# Designing a nanobody against primosomal replication protein N

Our target was primosomal replication protein N from Rhodocyclales.

Target sequence: MITERVGDTGTQTIVDNALRITGCLYERDALRMTPARIPVLSFKLRHQSVQRELEVERNVSCELSVMAMGPLAQQLAATPLGVLMVVEGFLTARSLKNQNPVLHVQKYELLAQAQ

Starting nanobody, numbered sequentially along the chain: QVQLVESGGGLVQPGGSLRLSCAASGFISSKYLMSWVRQAPGEGFEWVSSILGPDMKLDGDSAKGRFTTSRDDAKNTLYLQMSNLQPEDTGVYYCATERIFGTDIKTGSWGQGTQVTVSS

Every structure and outcome here was predicted by computation, and none was measured in an assay.

## CDR3 and CDR1

Let's begin in the binder's CDR3 with G102Y. The glycine only brushed target M67, T92, A93, R94 and H104. Predicted affinity increased, and this became the best design so far.

The tyrosine lay against target S42, S65, V66, R94 and V102 and hydrogen-bonded to the backbone of target F43. Its own backbone bonded to target R32, S42 and R94, while binder T103 lost its hydrogen bonds to R94. Binder L58 also reached target M69, and binder I100 gained target T34 and V40. The ring probably filled space along the target's strands that glycine had left empty.

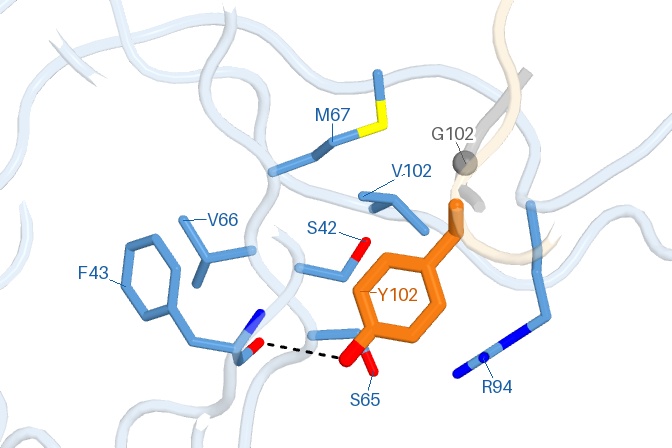
G102Y near target S42, F43, S65 and R94, with the old binder laid onto the new pose (old residue gray, new side chain orange, target residues blue). Only one of the repeated predictions is pictured each time, with dashes for its possible hydrogen bonds; only those that persist from model to model count as bonds in the text.

The second trial combined F101Y, Y102W and T107N. Binder F101 rested on target R94, S95 and L96, Y102 sat as just described, and T107 grazed target P35. Predicted affinity decreased sharply, so the mutations were dropped.

The pose shifted. Binder Y101 kept only target S95, and W102 retained much of the tyrosine's packing but lacked its hydrogen bond to target F43. Binder N107 replaced W110 against target P35. Any of these changes could have contributed.

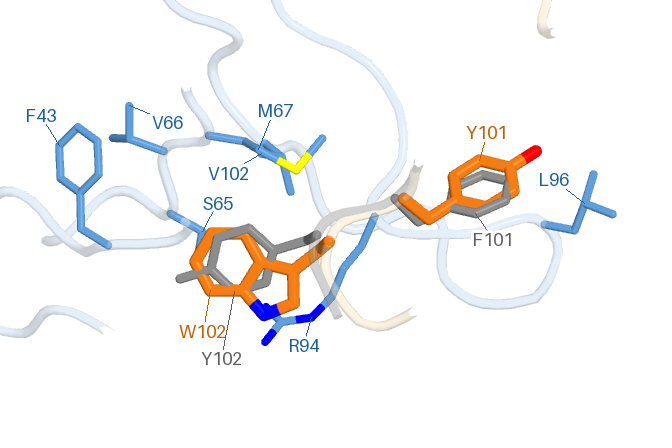
Y102W and F101Y with target F43, S65, R94 and L96.

In CDR1, S30L replaced a serine that had no lasting contact with the target. Predicted affinity was essentially unchanged, and serine stayed. The leucine found no partner either, which probably explains why it mattered so little.

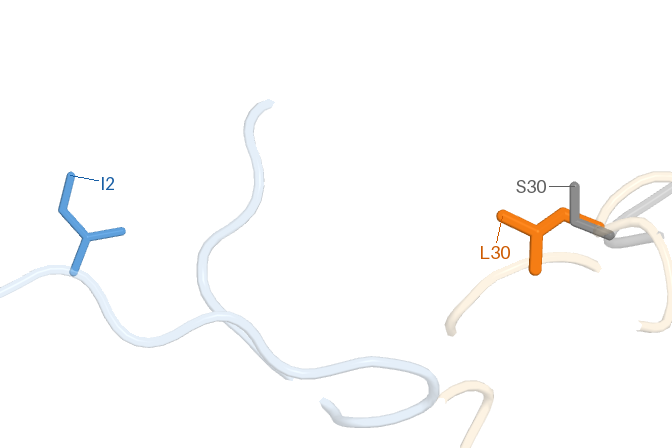
S30L with target I2.

Back in CDR3, D104Q removed the charge from an aspartate that lightly touched target R32. The result was a large decrease in predicted affinity. The glutamine settled on target S95 and the pose moved: binder Y102 gained target A93, S95 and L96, but binder L58 left target M69, and I100 left target T34 and V40. The aspartate may have helped position the loop, perhaps through attraction to the arginine.

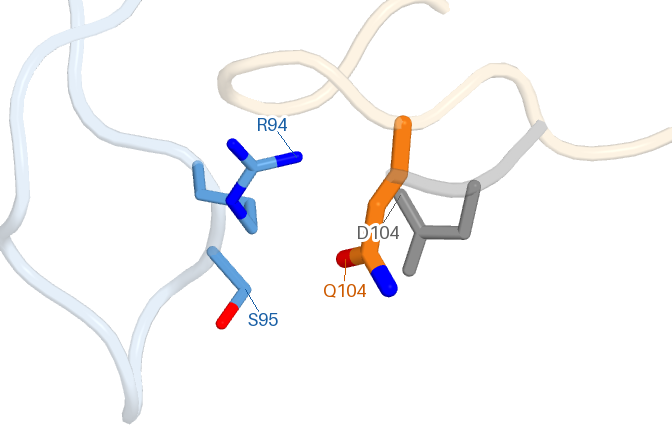
D104Q with target R94 and S95, the old binder superimposed on the new pose.

Next came F27G, R99I and I100W together. Binder F27 made no steady target contact and R99 skimmed target L96, whereas I100 nestled among target T34, V40, M67 and M69. Predicted affinity decreased steeply, and the binder could no longer be placed with confidence. Tryptophan may have been too bulky for that largely nonpolar patch, though the other mutations could have disturbed the loops.

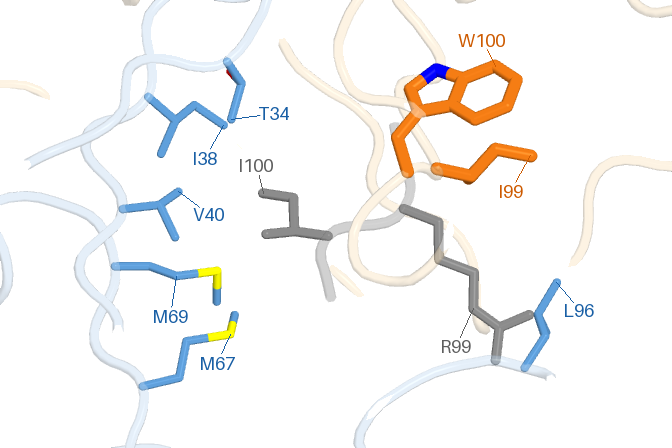
I100W and R99I laid onto the earlier pose, with target T34, V40, M67, M69 and L96.

## The binder face opposite target A36, I38 and M69

What about S35M? This binder serine sat just within reach of target A36 and I38. With methionine there, predicted affinity decreased greatly, and no reliable pose emerged. A plausible reading is that the long side chain needed more room than the interface offered.

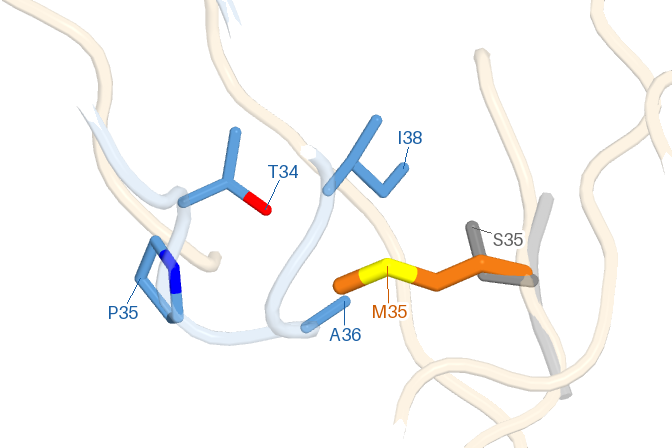
S35M on the earlier pose, beside target A36 and I38.

In CDR2, L58I changed the branching of a leucine that leaned on target M69. Predicted affinity held about level, and leucine was retained. Isoleucine still met M69, while binder M56 gained target F90 and binder W110 lost target P35. Either aliphatic shape apparently suited the target's methionine.

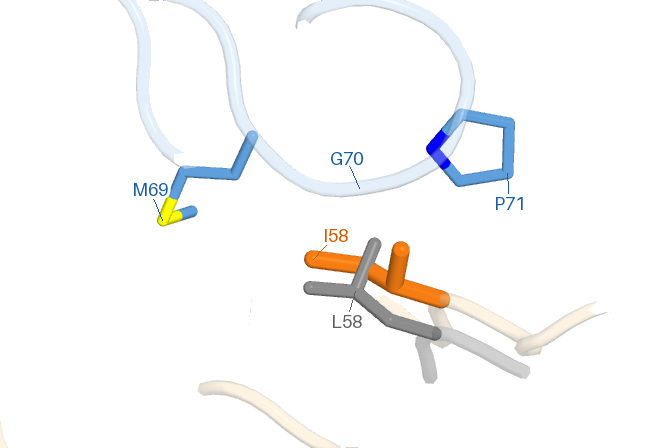
L58I with target M69, G70 and P71.

Staying in CDR2, the next trial made S50I, M56V and L58T. Binder S50 had a faint contact with target I38, M56 had faint ones with target M69 and F90, and L58 lay against M69. This combination decreased predicted affinity substantially.

Although binder I50 now pressed on target I38, V56 had no steady partner, and T58 only grazed target P71. Losing the nonpolar contact with target M69 may have hurt, but the trial did not separate the mutations.

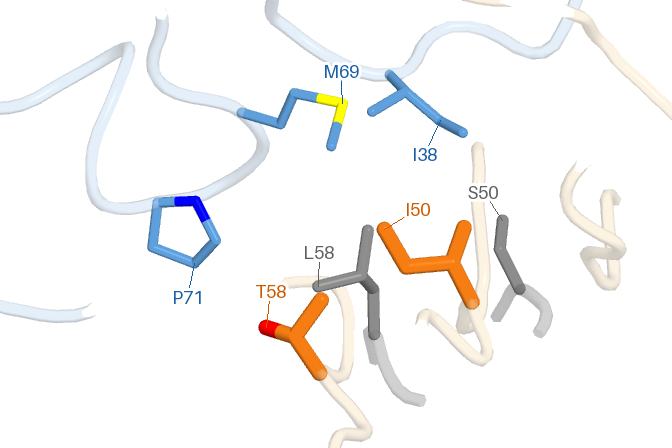
L58T and S50I with target I38, M69 and P71.

Now consider S30E, E98M and R99M. Binder S30 had no regular partner, and R99 was marginally in touch with target L96. E98 fitted against target T34 and A36, hydrogen-bonding to the threonine and to the alanine's backbone. A large decrease in predicted affinity followed, with the pose left uncertain. Methionine cannot reproduce a carboxylate's hydrogen bonds, which makes E98M a likely but unproven cause.

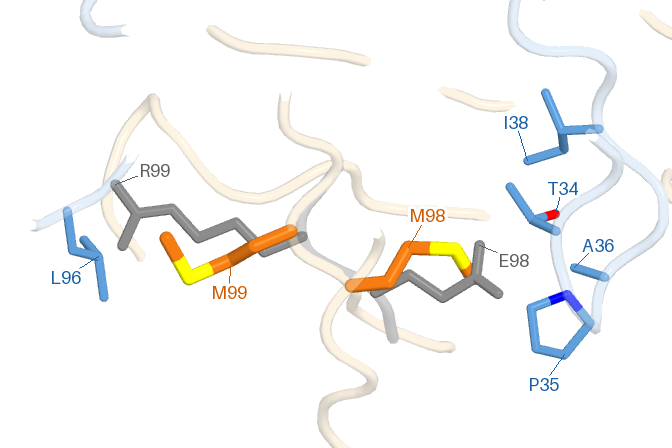
E98M and R99M with target T34, A36 and L96.

Another trial spanned the three CDRs with S35N, P54Q and K106Y. Binder S35 brushed target A36 and I38, P54 had no stable contact, and K106 just reached target L96. Predicted affinity increased, and all three mutations joined G102Y in the best design so far.

Binder N35 now sat against target A36 and Y106 against target L96, while Q54 remained unengaged. Binder M56 gained target F90, although L33 lost target I38 and F101 lost a backbone hydrogen bond to target R32. Compact asparagine may have fitted where methionine could not, and an aromatic ring is a reasonable partner for leucine, but no mutation can take the credit alone.

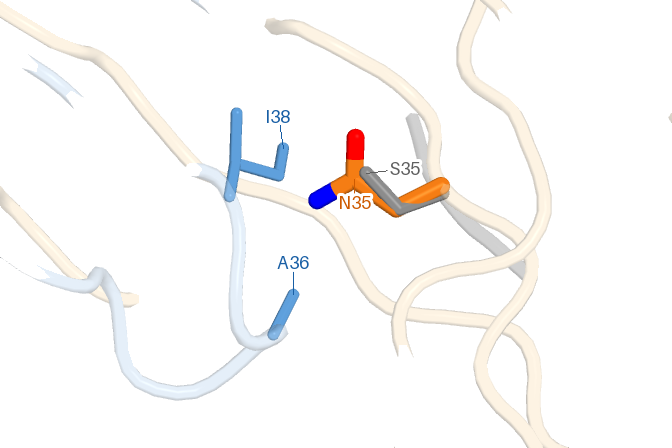
S35N with target A36 and I38.

From that design, Q54N shortened a binder side chain that had no steady hold on the target. Predicted affinity decreased sharply, and the complex had no dependable arrangement. The contacts do not explain this result.

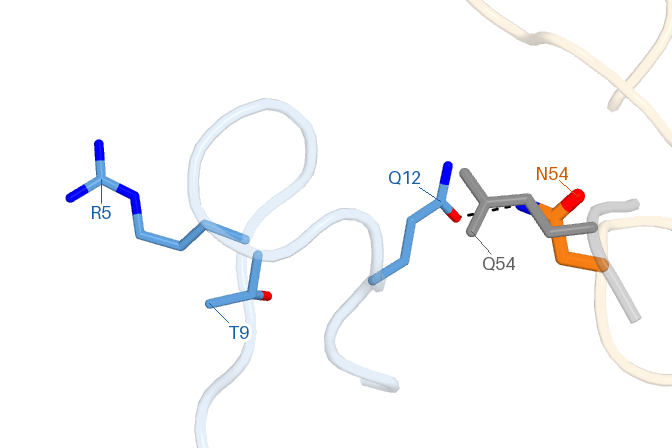
Q54N with target R5, T9 and Q12.

## CDR3 along the target's strands

With Y102S we return to the tyrosine, which then contacted target S42, S65, V66, M67, R94 and V102 and hydrogen-bonded to the backbone of target F43. Serine brought a steep decrease in predicted affinity and no trustworthy pose. It has a hydroxyl too, but presumably lacked both the reach and the broad surface of the ring.

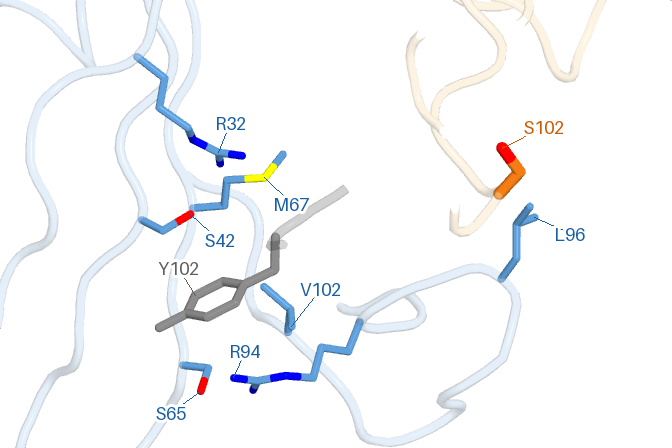
Y102S overlaid on the earlier pose, with target S42, S65, M67, R94 and V102.

D59E, I100Q and F101H were then tried together. Binder D59 skirted target P71, I100 covered target T34, V40, M67 and M69, and F101 lay along target R94, S95 and L96. Predicted affinity decreased by a wide margin, and the binder's placement became unclear. More polar residues at 100 and 101 may have matched those surfaces poorly, though an effect of D59E cannot be excluded.

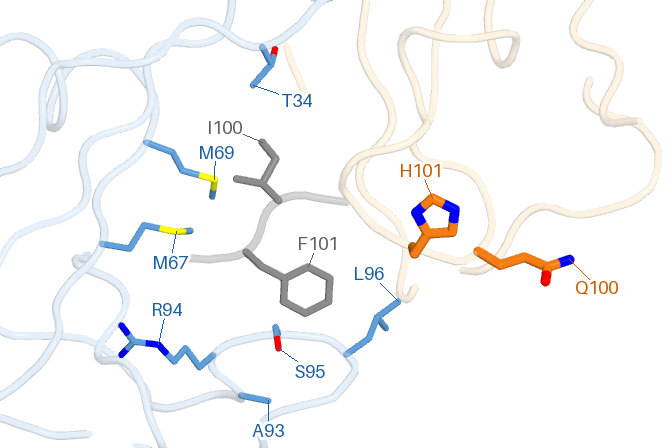
F101H and I100Q on the earlier pose, with target M67, M69, R94 and L96.

I105R put a positive charge where a binder isoleucine rested on target T34. There was a large decrease in predicted affinity, without a convincing pose. Arginine is long and costly to bury, and it may also have been repelled by nearby target R32.

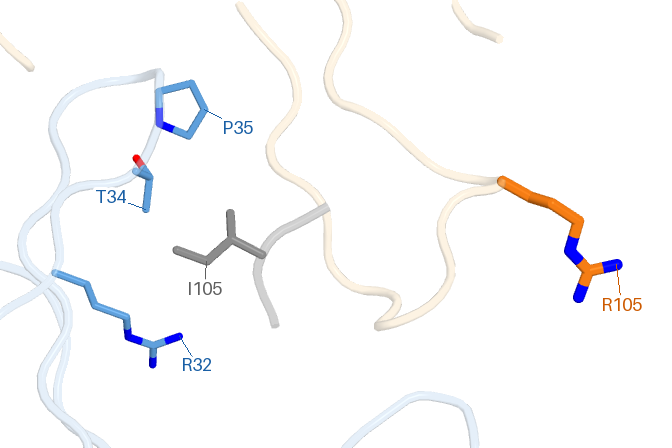
I105R placed on the earlier pose, near target R32, T34 and P35.

The following trial combined E98I, F101V and T107K. Binder E98 hydrogen-bonded to target T34 and A36, F101 spanned target R94 to L96, and T107 scarcely met target P35. Predicted affinity decreased heavily, leaving no pose firm enough to interpret. Removing the carboxylate, shrinking the aromatic side chain or adding the lysine could each have played a part.

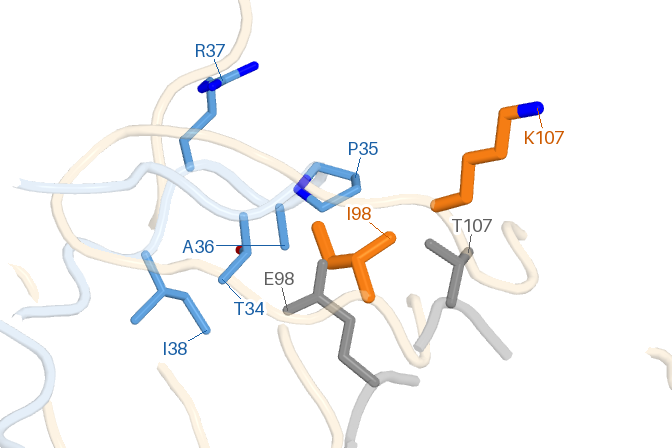
E98I and T107K superimposed on the earlier pose, with target T34, P35 and A36.

And T103K? The binder's threonine leaned against target R94. Predicted affinity hardly moved, so the mutation was not carried forward. The lysine formed a salt bridge with target D29 and a backbone hydrogen bond to target R32, but gave up the packing on R94. These changes may have cancelled out, particularly as surface salt bridges compete with water.

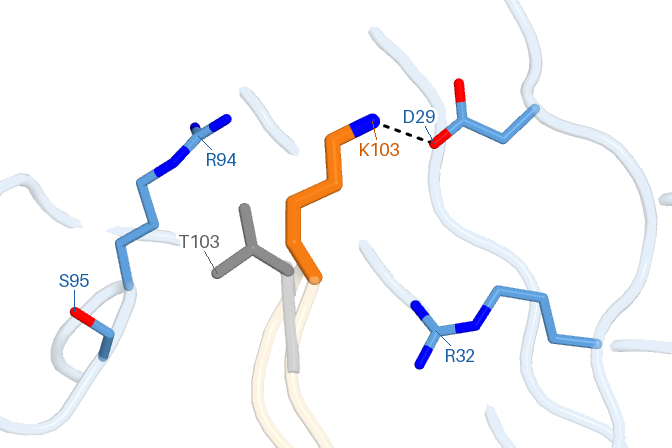
T103K with target D29, R32 and R94.

E98G, F101V and Y102S made three binder side chains smaller. E98 bonded to target T34 and A36, F101 covered target R94 to L96, and Y102 lay across the strands around target S42 and V66. Predicted affinity decreased greatly, and no well-defined complex was obtained. Y102S had done the same alone, so it may have been sufficient here.

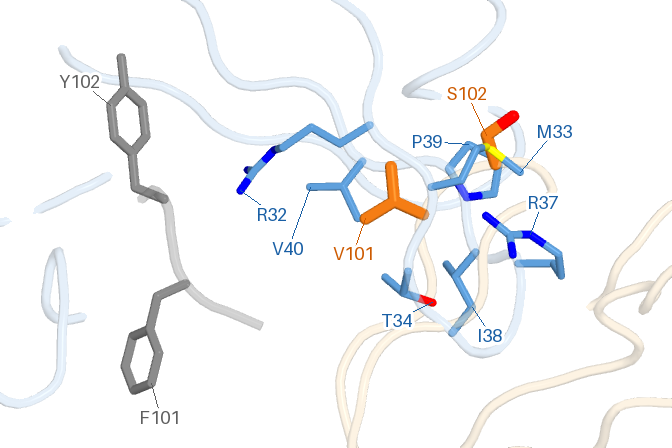
Y102S and F101V laid onto the earlier pose, with target R32, T34, I38 and V40.

## What this target wants from a binder

The best design overall carried S35N, P54Q, G102Y and K106Y. Its predicted affinity was far higher than that of the starting nanobody, and its interface was modelled with confidence.

Final sequence: QVQLVESGGGLVQPGGSLRLSCAASGFISSKYLMNWVRQAPGEGFEWVSSILGQDMKLDGDSAKGRFTTSRDDAKNTLYLQMSNLQPEDTGVYYCATERIFYTDIYTGSWGQGTQVTVSS

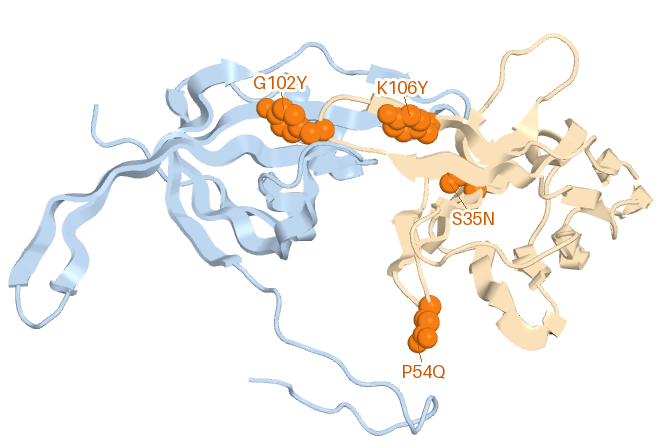
The whole final complex, with the target pale blue, the binder pale orange and side chains that differ from the start as orange spheres.

So what should you take away? The predictions most clearly favored tyrosine at binder position 102, with its ring on the target's strands and its hydroxyl reaching the backbone of target F43. Around it, they favored nonpolar I105 on target T34 and retention of D104. Combined mutations also suggested keeping hydrogen-bonding E98 at target T34 and A36, aliphatic I100 at target V40, M67 and M69, and aromatic F101 along target R94 to L96.

At binder position 58, leucine and isoleucine served about equally against target M69. Binder N35, Q54 and Y106 were favored as a set, placing a compact amide at target A36 and a ring at target L96. The framework's hydrophobic V37, F45, W47 and W110 together covered target P35 to P39, although no trial tested them.

The predictions argued against methionine at binder position 35, asparagine at 54, serine at 102, glutamine at 104 and arginine at 105. Overall, they favored adding well-fitted packing while preserving the nonpolar contacts and side-chain hydrogen bonds of CDR3.